Q: What is the starting design, and how does it sit on its target?

A: It is a nanobody against a JAB domain-containing protein from Staphylococcus, possibly just one domain of it.

Target: MKEINIVSLQMIKTDTLSYLKNRISNPEDAAEIMRSFIGNSDREHLILICMNSKNEPTHIQTLSIGSINQTVIHPREIFKTAILSNANSIMLGHNHPSGHHTFSRRYQNNSENKRD

Starting nanobody: QVQLVESGGGLVQAGGSLRLSCAASGSTSSSTQAGWYRQAPGKQRELVATITSSGSTGYADSVKGRFTISRDNAKNTVYLQMNSLKPEDTAVYYCRHTYRRGPQLRSYWGQGTQVTVSS

Predicted structure:
């Protein structure tokens, strides 16, 4: 006899971050969002920013705090937020102990964006 | 617990200036972002200006060039210098401080200070 789990998914908004531009057009735009989100911290943060097809940031999430080189982030954790937010693309941002930020960006080409 | 106290509002004639202050108590760290919002009667609260902990600023188009946001991290205080005031700037002005709490943020709001600009 086998039981099949019945489940639901939800994304919980915990707060908002003010961003006076509409979209991320250059790396400095992303750095401003990171500074607003992380603040002045001597701990390493790995941050996910989800963006729509207009390159507007819609969701931001902390993936990890602490020594990031000792932390393994499973790709499925990143994809959960990106899928639930209907992200066209994602950006991974990382602050270094020296105060510098690094960014990487990946496009996720969902079916809604291809129709446009 | 973080508490915010706004001050500096009042009645001023069009073309005049006011300086708002927002002092935060109850936290040993600076907010990651601070900002000023305003709400006129019958309207929704709108974002006016933001400033990050590193001093980067942003402004709504309606106030750009007339308002200046600044902060003093040592005093946990954020300011809004309002110049060339217009009657449409009349509103209750609220400050917001947003703090990092582990993986999350938490925002605190002041009770507001009235700004009235007469023609």
């Amino acid at each position: 006899m086998k039981e099949i789990n019945i489940v639901s998914l939800q994304m919980i908004k915990t707060d908002t971050l003010s961003y006076l531009k509409n979209r991320i057009s250059n790396p400095e735009d992303a750095a401003e969002i990171m500074r607003s989100f992380i603040g002045n911290s001597d701990r390493e943060h790995l941050i996910l920013i989800c963006m729509n097809s207009k390159n507007e940031p819609t969701h931001i999430q902390t993936l990890s705090i602490g020594s990031i080189n000792q932390t393994v982030i499973h790709p499925r954790e990143i994809f959960k937020t990106a899928i639930l937010s209907n992200a066209n693309s994602i950006m991974l941002g990382h602050n270094h102990p020296s105060g510098h930020h690094t960014f990487s960006r990946r496009y996720q080409n969902n079916s809604e964006n291809k129709r446009d | 617990q973080v508490q915010l106290v706004e001050s500096g509002g009042g009645l001023v004639q069009a073309g005049g200036s006011l300086r708002l202050s927002c002092a935060a108590s109850g936290s040993t760290s600076s907010s990651t972002q601070a900002g000023w919002y305003r709400q006129a009667p019958g309207k929704q609260r709108e974002l006016v200006a933001t400033i990050t902990s590193s001093g980067s600023t942003g402004y709504a188009d309606s106030v750009k060039g007339r308002f200046t946001i600044s902060r003093d991290n040592a005093k946990n205080t954020v300011y809004l210098q309002m110049n060339s005031l217009k009657p449409e700037d009349t509103a209750v002005y609220y400050c917001r401080h947003t703090y990092r709490r582990g993986p999350q943020l938490r925002s605190y709001w002041g009770q507001g200070t009235q700004v009235t600009v007469s023609s």

Numbering is sequential along each chain. All structures and effects are computed from predicted models of the complex, not measured.

In the binder's CDR3, R96 forms a salt bridge with target D15, which S107 also hydrogen-bonds. R100 and L105 rest against the target's helical F37, P103 meets strand residue T62, and Q104 reaches T14. CDR1 and CDR2 face the target around S36 and N40, while framework Y37 and L47 meet target S18.

Q: What does S to K at position 107 do?

A: It is predicted to be deleterious. Serine hydrogen-bonds to target D15 through both backbone and side chain. Lysine might seem a natural partner for aspartate, but this candidate has no reliable pose, perhaps because the long side chain does not fit.

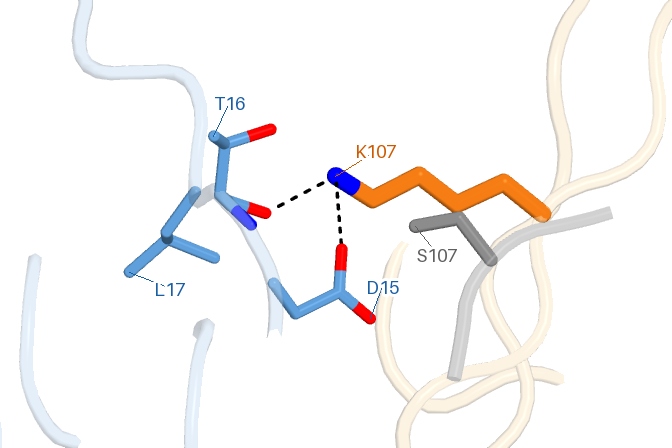
S to K at position 107 near target D15, T16 and L17, with the old side chain gray, the new one orange and target residues blue. Here and below, any dashes link polar atoms that lie close in one sampled model; a bond that most other predictions lack is treated as absent in the text.

Q: What about P to Y at position 103 with Q to N at position 104?

A: The pair is predicted to stabilize the complex and becomes the parent. Y103 keeps proline's contacts with target T62 and extends along the strand to S64 and I65, while N104 still bonds to T14. Binder Q33 also gains a bond to target S36. The broad ring plausibly helps, though neither mutation is isolated.

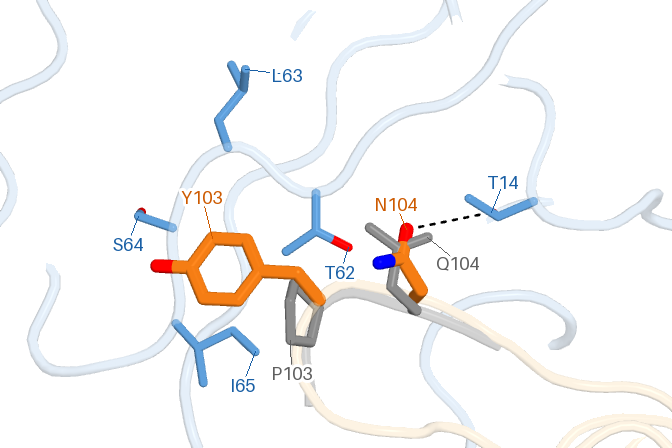
P to Y at position 103 and Q to N at position 104, with target T14 and T62 to I65.

Q: And N to G at position 104?

A: Glycine is predicted to destabilize the complex. Asparagine's hold on target T14 disappears, and binder R100 loses its bond to target F37 and its packing on H45. A more flexible CDR3 could explain that spread.

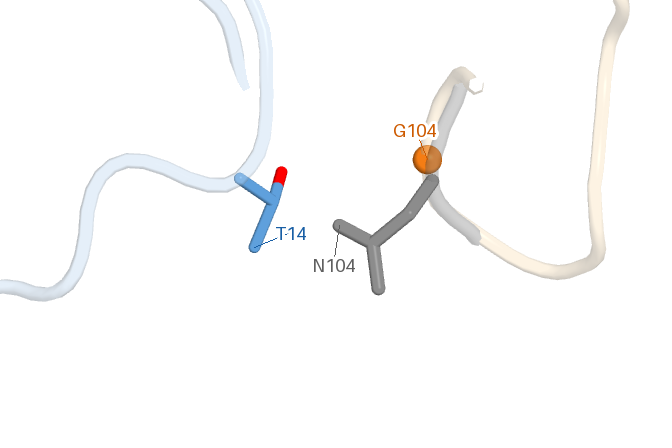
N to G at position 104 beside target T14.

Q: How does S to Y at position 56 fare with R to F at position 100?

A: This candidate is predicted to be strongly deleterious. In the parent, S56 hydrogen-bonds to target R35, and R100 links target F37 and T62. Phenylalanine lacks arginine's hydrogen-bond donors, but with no dependable pose, either mutation could be responsible.

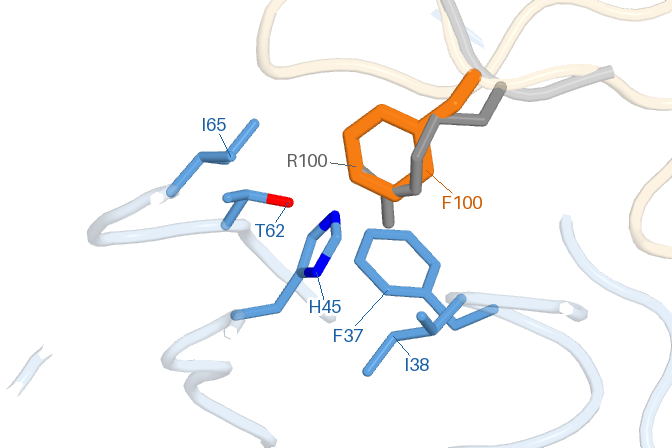
R to F at position 100 among target F37, I38, H45, T62 and I65.

Q: What follows from Q to G at position 33 and Y to W at position 103?

A: A large destabilization is predicted. Glycine removes the amide that bonds to target S18 and S36, and tryptophan brings extra bulk where tyrosine lies along the strand. The pose is too uncertain to tell which matters.

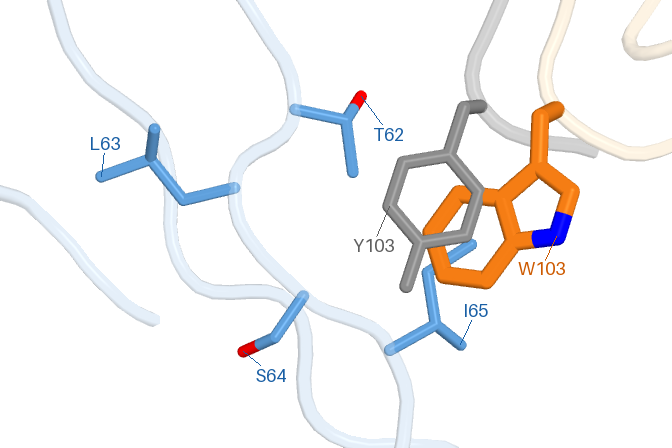
Y to W at position 103, laid onto the parent's pose beside target T62 to I65.

Q: What happens with S to F at position 53?

A: The mutation is predicted to be neutral, so the parent stays. This CDR2 serine hydrogen-bonds to target N40, whereas phenylalanine only packs against it. The added surface may offset the lost bonds.

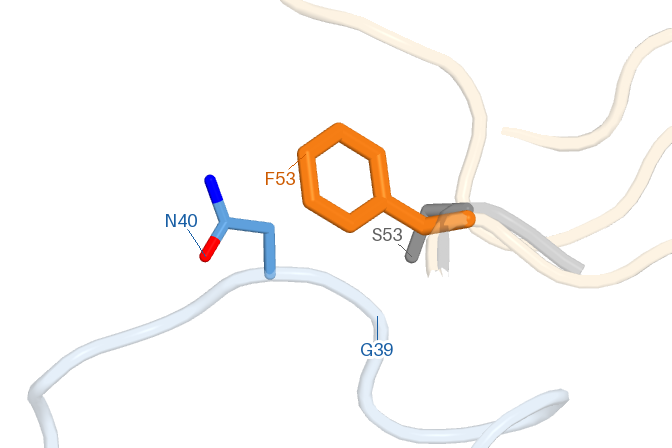
S to F at position 53 near target G39 and N40.

Q: And S to Y at position 54 with S to P at position 107?

A: Together they are predicted to destabilize the complex sharply. No trustworthy pose emerges. S54 only grazes target R35 and N40, but S107 bonds to D15. Proline has neither a hydroxyl nor a backbone NH, making it a plausible but unproven cause.

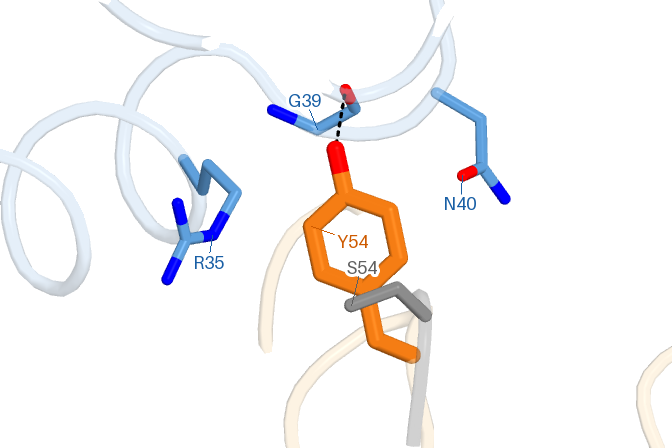
S to Y at position 54 near target R35, G39 and N40.

Q: What about S to I at position 30 with S to E at position 53?

A: This candidate is predicted to be beneficial and becomes the parent. E53 keeps a hydrogen bond to the backbone of target N40 and adds packing, which its longer polar side chain may favor. In CDR1, S30 brushes N40 and I30 makes no lasting contact. Their contributions cannot be separated.

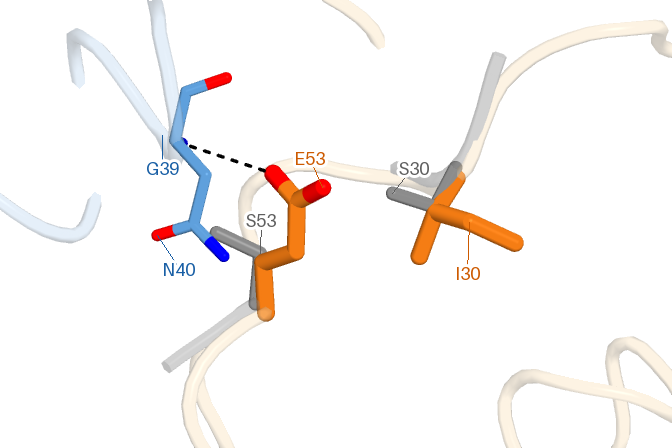
S to E at position 53 and S to I at position 30, with target G39 and N40.

Q: How do R to Y at position 100 and G to T at position 102 fare?

A: They are predicted to be strongly deleterious. Tyrosine retains most of arginine's contacts but not its bond to the backbone of target F37. Position 102 skims target I65 either way. Binder Y103 loses its backbone bond to target T62 and N104 leaves T14, suggesting that one or both mutations displace the loop.

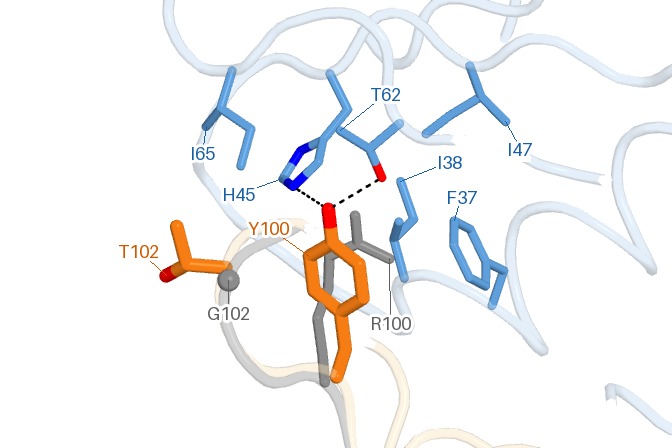
R to Y at position 100 and G to T at position 102, with target F37, I38, H45, T62 and I65.

Q: What does T to Y at position 98 do?

A: Tyrosine is predicted to stabilize the complex and is carried forward. Threonine has no consistent target contact, whereas Y98 packs against T16 and L17 and hydrogen-bonds to the backbone of T16 and S18. Its reach and hydroxyl seem to suit this exposed loop backbone, outweighing the loss of binder Q33's bond to S18 and N104's contact with T14.

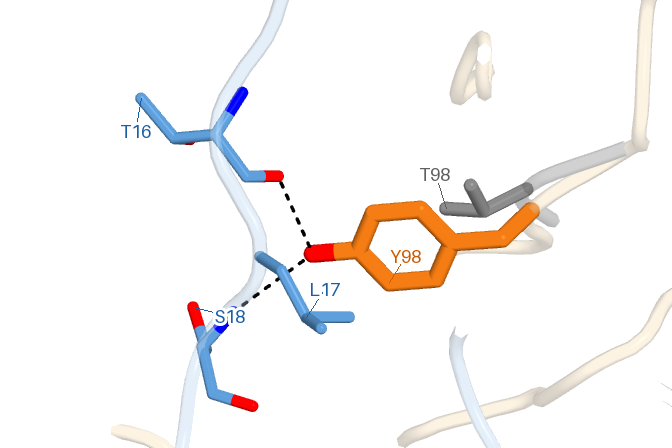
T to Y at position 98 against target T16, L17 and S18.

Q: And T to N at position 32 with Y to R at position 59?

A: The predicted effect is deleterious. Position 32 trades a bond to the backbone of target S36 for bonds to F37 and I38, and stops packing on I38. Position 59 stays at the fringe of target L20. These contacts do not clearly explain the decline.

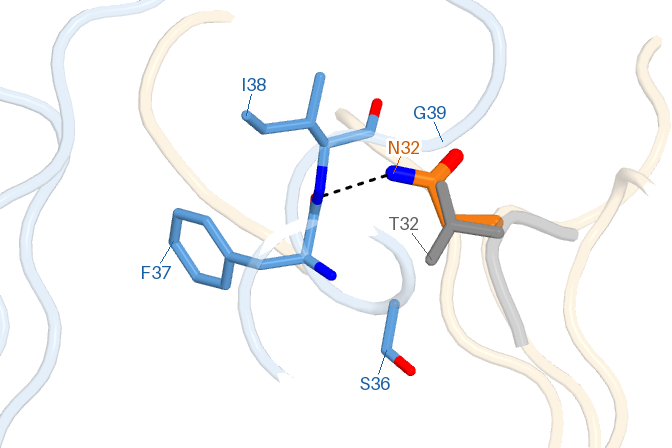
T to N at position 32 beside target S36 to G39.

Q: What about L to A at position 105 with S to H at position 107?

A: The pair is predicted to destabilize the complex greatly. Alanine gives up leucine's packing on target F37, and histidine still bonds to D15 but loses serine's backbone bond. Binder T32 and Q33 also shed contacts around the helix end, so the disturbance appears to spread beyond CDR3.

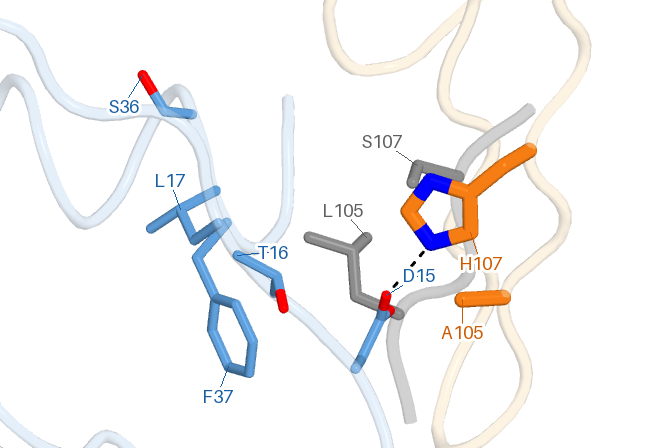
L to A at position 105 and S to H at position 107, with target D15 to L17, S36 and F37.

Q: What comes of Y to M at position 103?

A: Methionine is predicted to be neutral, and tyrosine stays. M103 keeps the backbone bond to target T62 and packs from T62 through I65, but loses tyrosine's bond to I65. Covering the strand may matter more than having an aromatic ring.

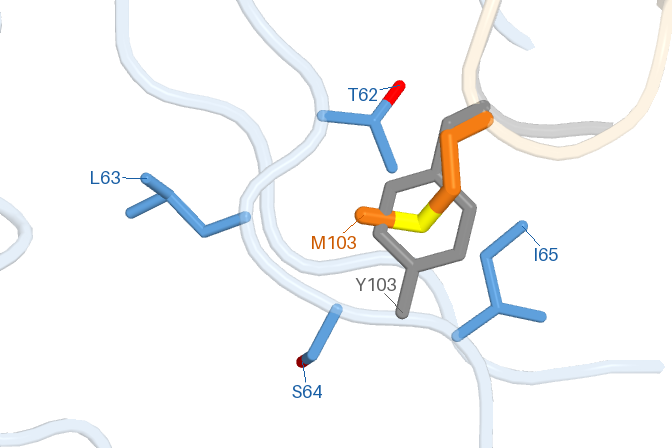
Y to M at position 103 along target T62 to I65.

Q: And S to P at position 54 with L to I at position 105?

A: This candidate is predicted to be deleterious. Proline adds packing on target G39 and N40, and isoleucine, like leucine, meets F37. However, binder R100 loses its packing on F37 and its bond to T62. Either mutation might shift the fit enough to loosen it.

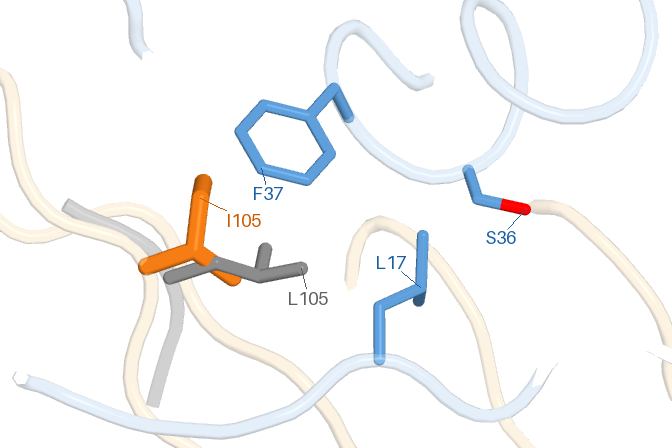
L to I at position 105 near target L17, S36 and F37.

Q: What happens when T to N at position 32 accompanies Y to G at position 103?

A: The prediction is strongly deleterious. N32 changes partners as before. G103 keeps only the backbone bond to target T62, and binder R100 stops packing on F37. The decline exceeds that of the other N32 candidate, suggesting that uncovering the strand is costly.

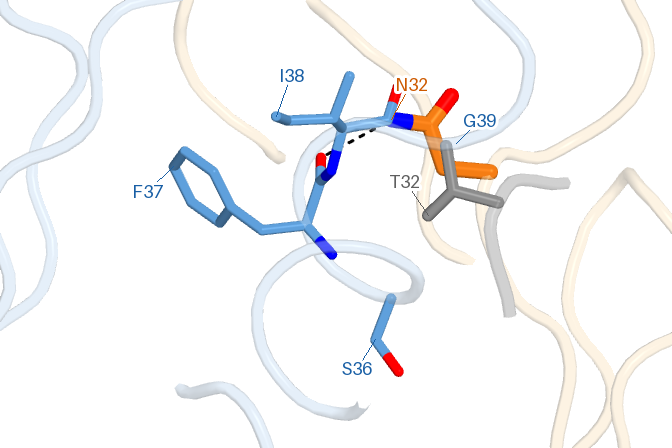
T to N at position 32 with target S36 to G39.

Q: How about S to K at position 54 with S to V at position 107?

A: Severe destabilization is predicted. Lysine gains packing on target N40, while valine touches D15 without serine's hydrogen bonds. Binder R96 loses its salt bridge to D15 and its bond to the T16 backbone. Despite new bonds elsewhere, disrupting this polar cluster is a likely cause.

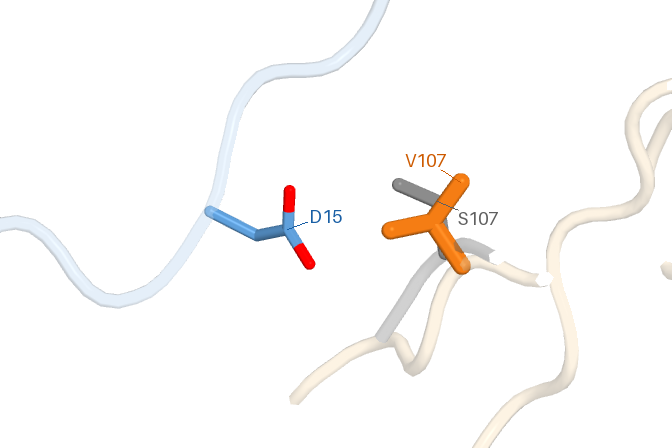
S to V at position 107 beside target D15.

Q: And Y to Q at position 98 with Y to N at position 103?

A: These mutations are predicted to destabilize the complex. Q98 keeps only a bond to the backbone of target T16, and N103 holds T62 without reaching S64 or I65. Binder N104 regains target T14, but the smaller amides apparently cannot replace the rings' packing.

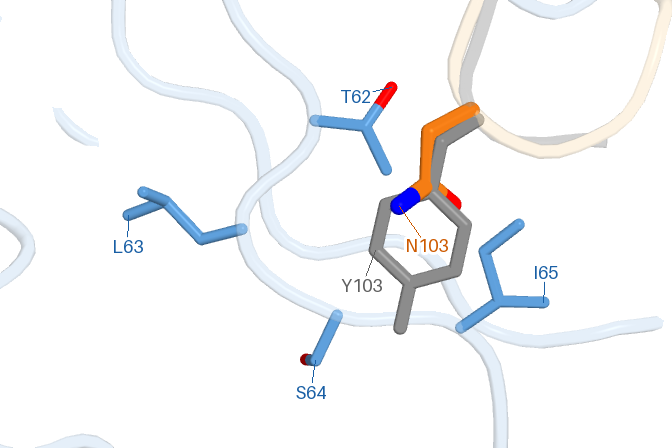
Y to N at position 103 beside target T62 to I65.

Q: What does T to V at position 52 do?

A: It is predicted to be neutral and is not kept. Threonine lightly touches target S36, while the similarly shaped valine packs on R35 and S36, with no evident advantage.

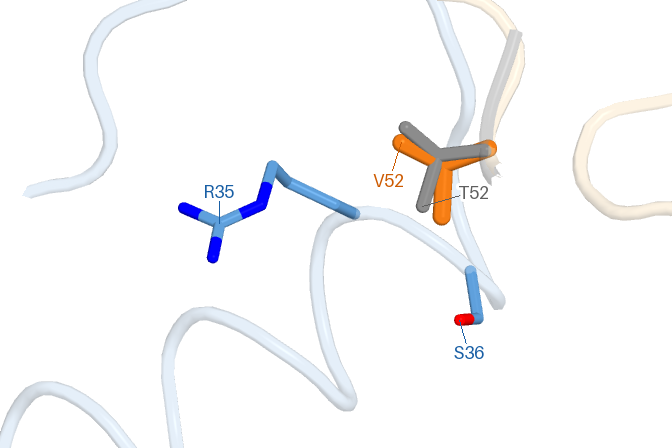
T to V at position 52 near target R35 and S36.

Q: Which design comes out best?

A: The standing parent, with I30, E53, Y98, Y103 and N104. It is predicted to be far better than the start, though confidence in its interface is only moderate.

Final nanobody: QVQLVESGGGLVQAGGSLRLSCAASGSTSISTQAGWYRQAPGKQRELVATITESGSTGYADSVKGRFTISRDNAKNTVYLQMNSLKPEDTAVYYCRHYYRRGYNLRSYWGQGTQVTVSS

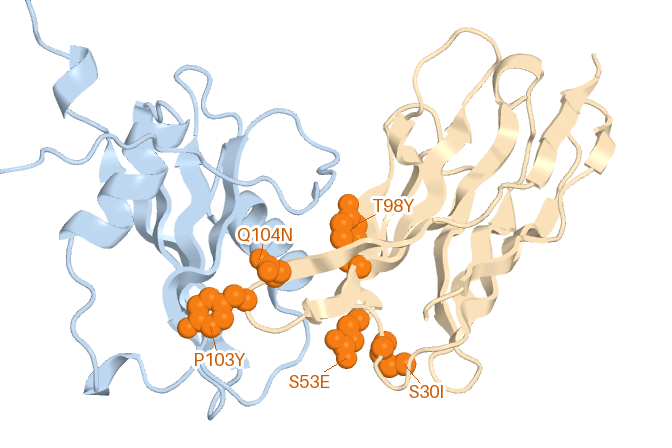
The final complex, with the target pale blue, the binder pale orange and side chains that differ from the start as orange spheres.

Q: What does this target want from a binder?

A: At the target's D15 to S18 loop, the predictions favor binder R96 for the salt bridge, a small hydrogen-bonding serine at 107, and tyrosine at 98 for both packing and backbone bonds, with framework Y37 and L47 alongside. On the T62 to I65 strand, they favor a long side chain that packs well at 103, either tyrosine or methionine.

Around the target helix, they favor keeping binder T32, Q33, R100 and L105, although these change only in paired mutations. Binder position 53 tolerates varied side chains facing target N40, and 52 accepts valine.

The predictions argue against replacing S107, putting glycine at 104, and, on evidence from pairs, using aromatics at 100 or smaller side chains at 98, 103 or 105.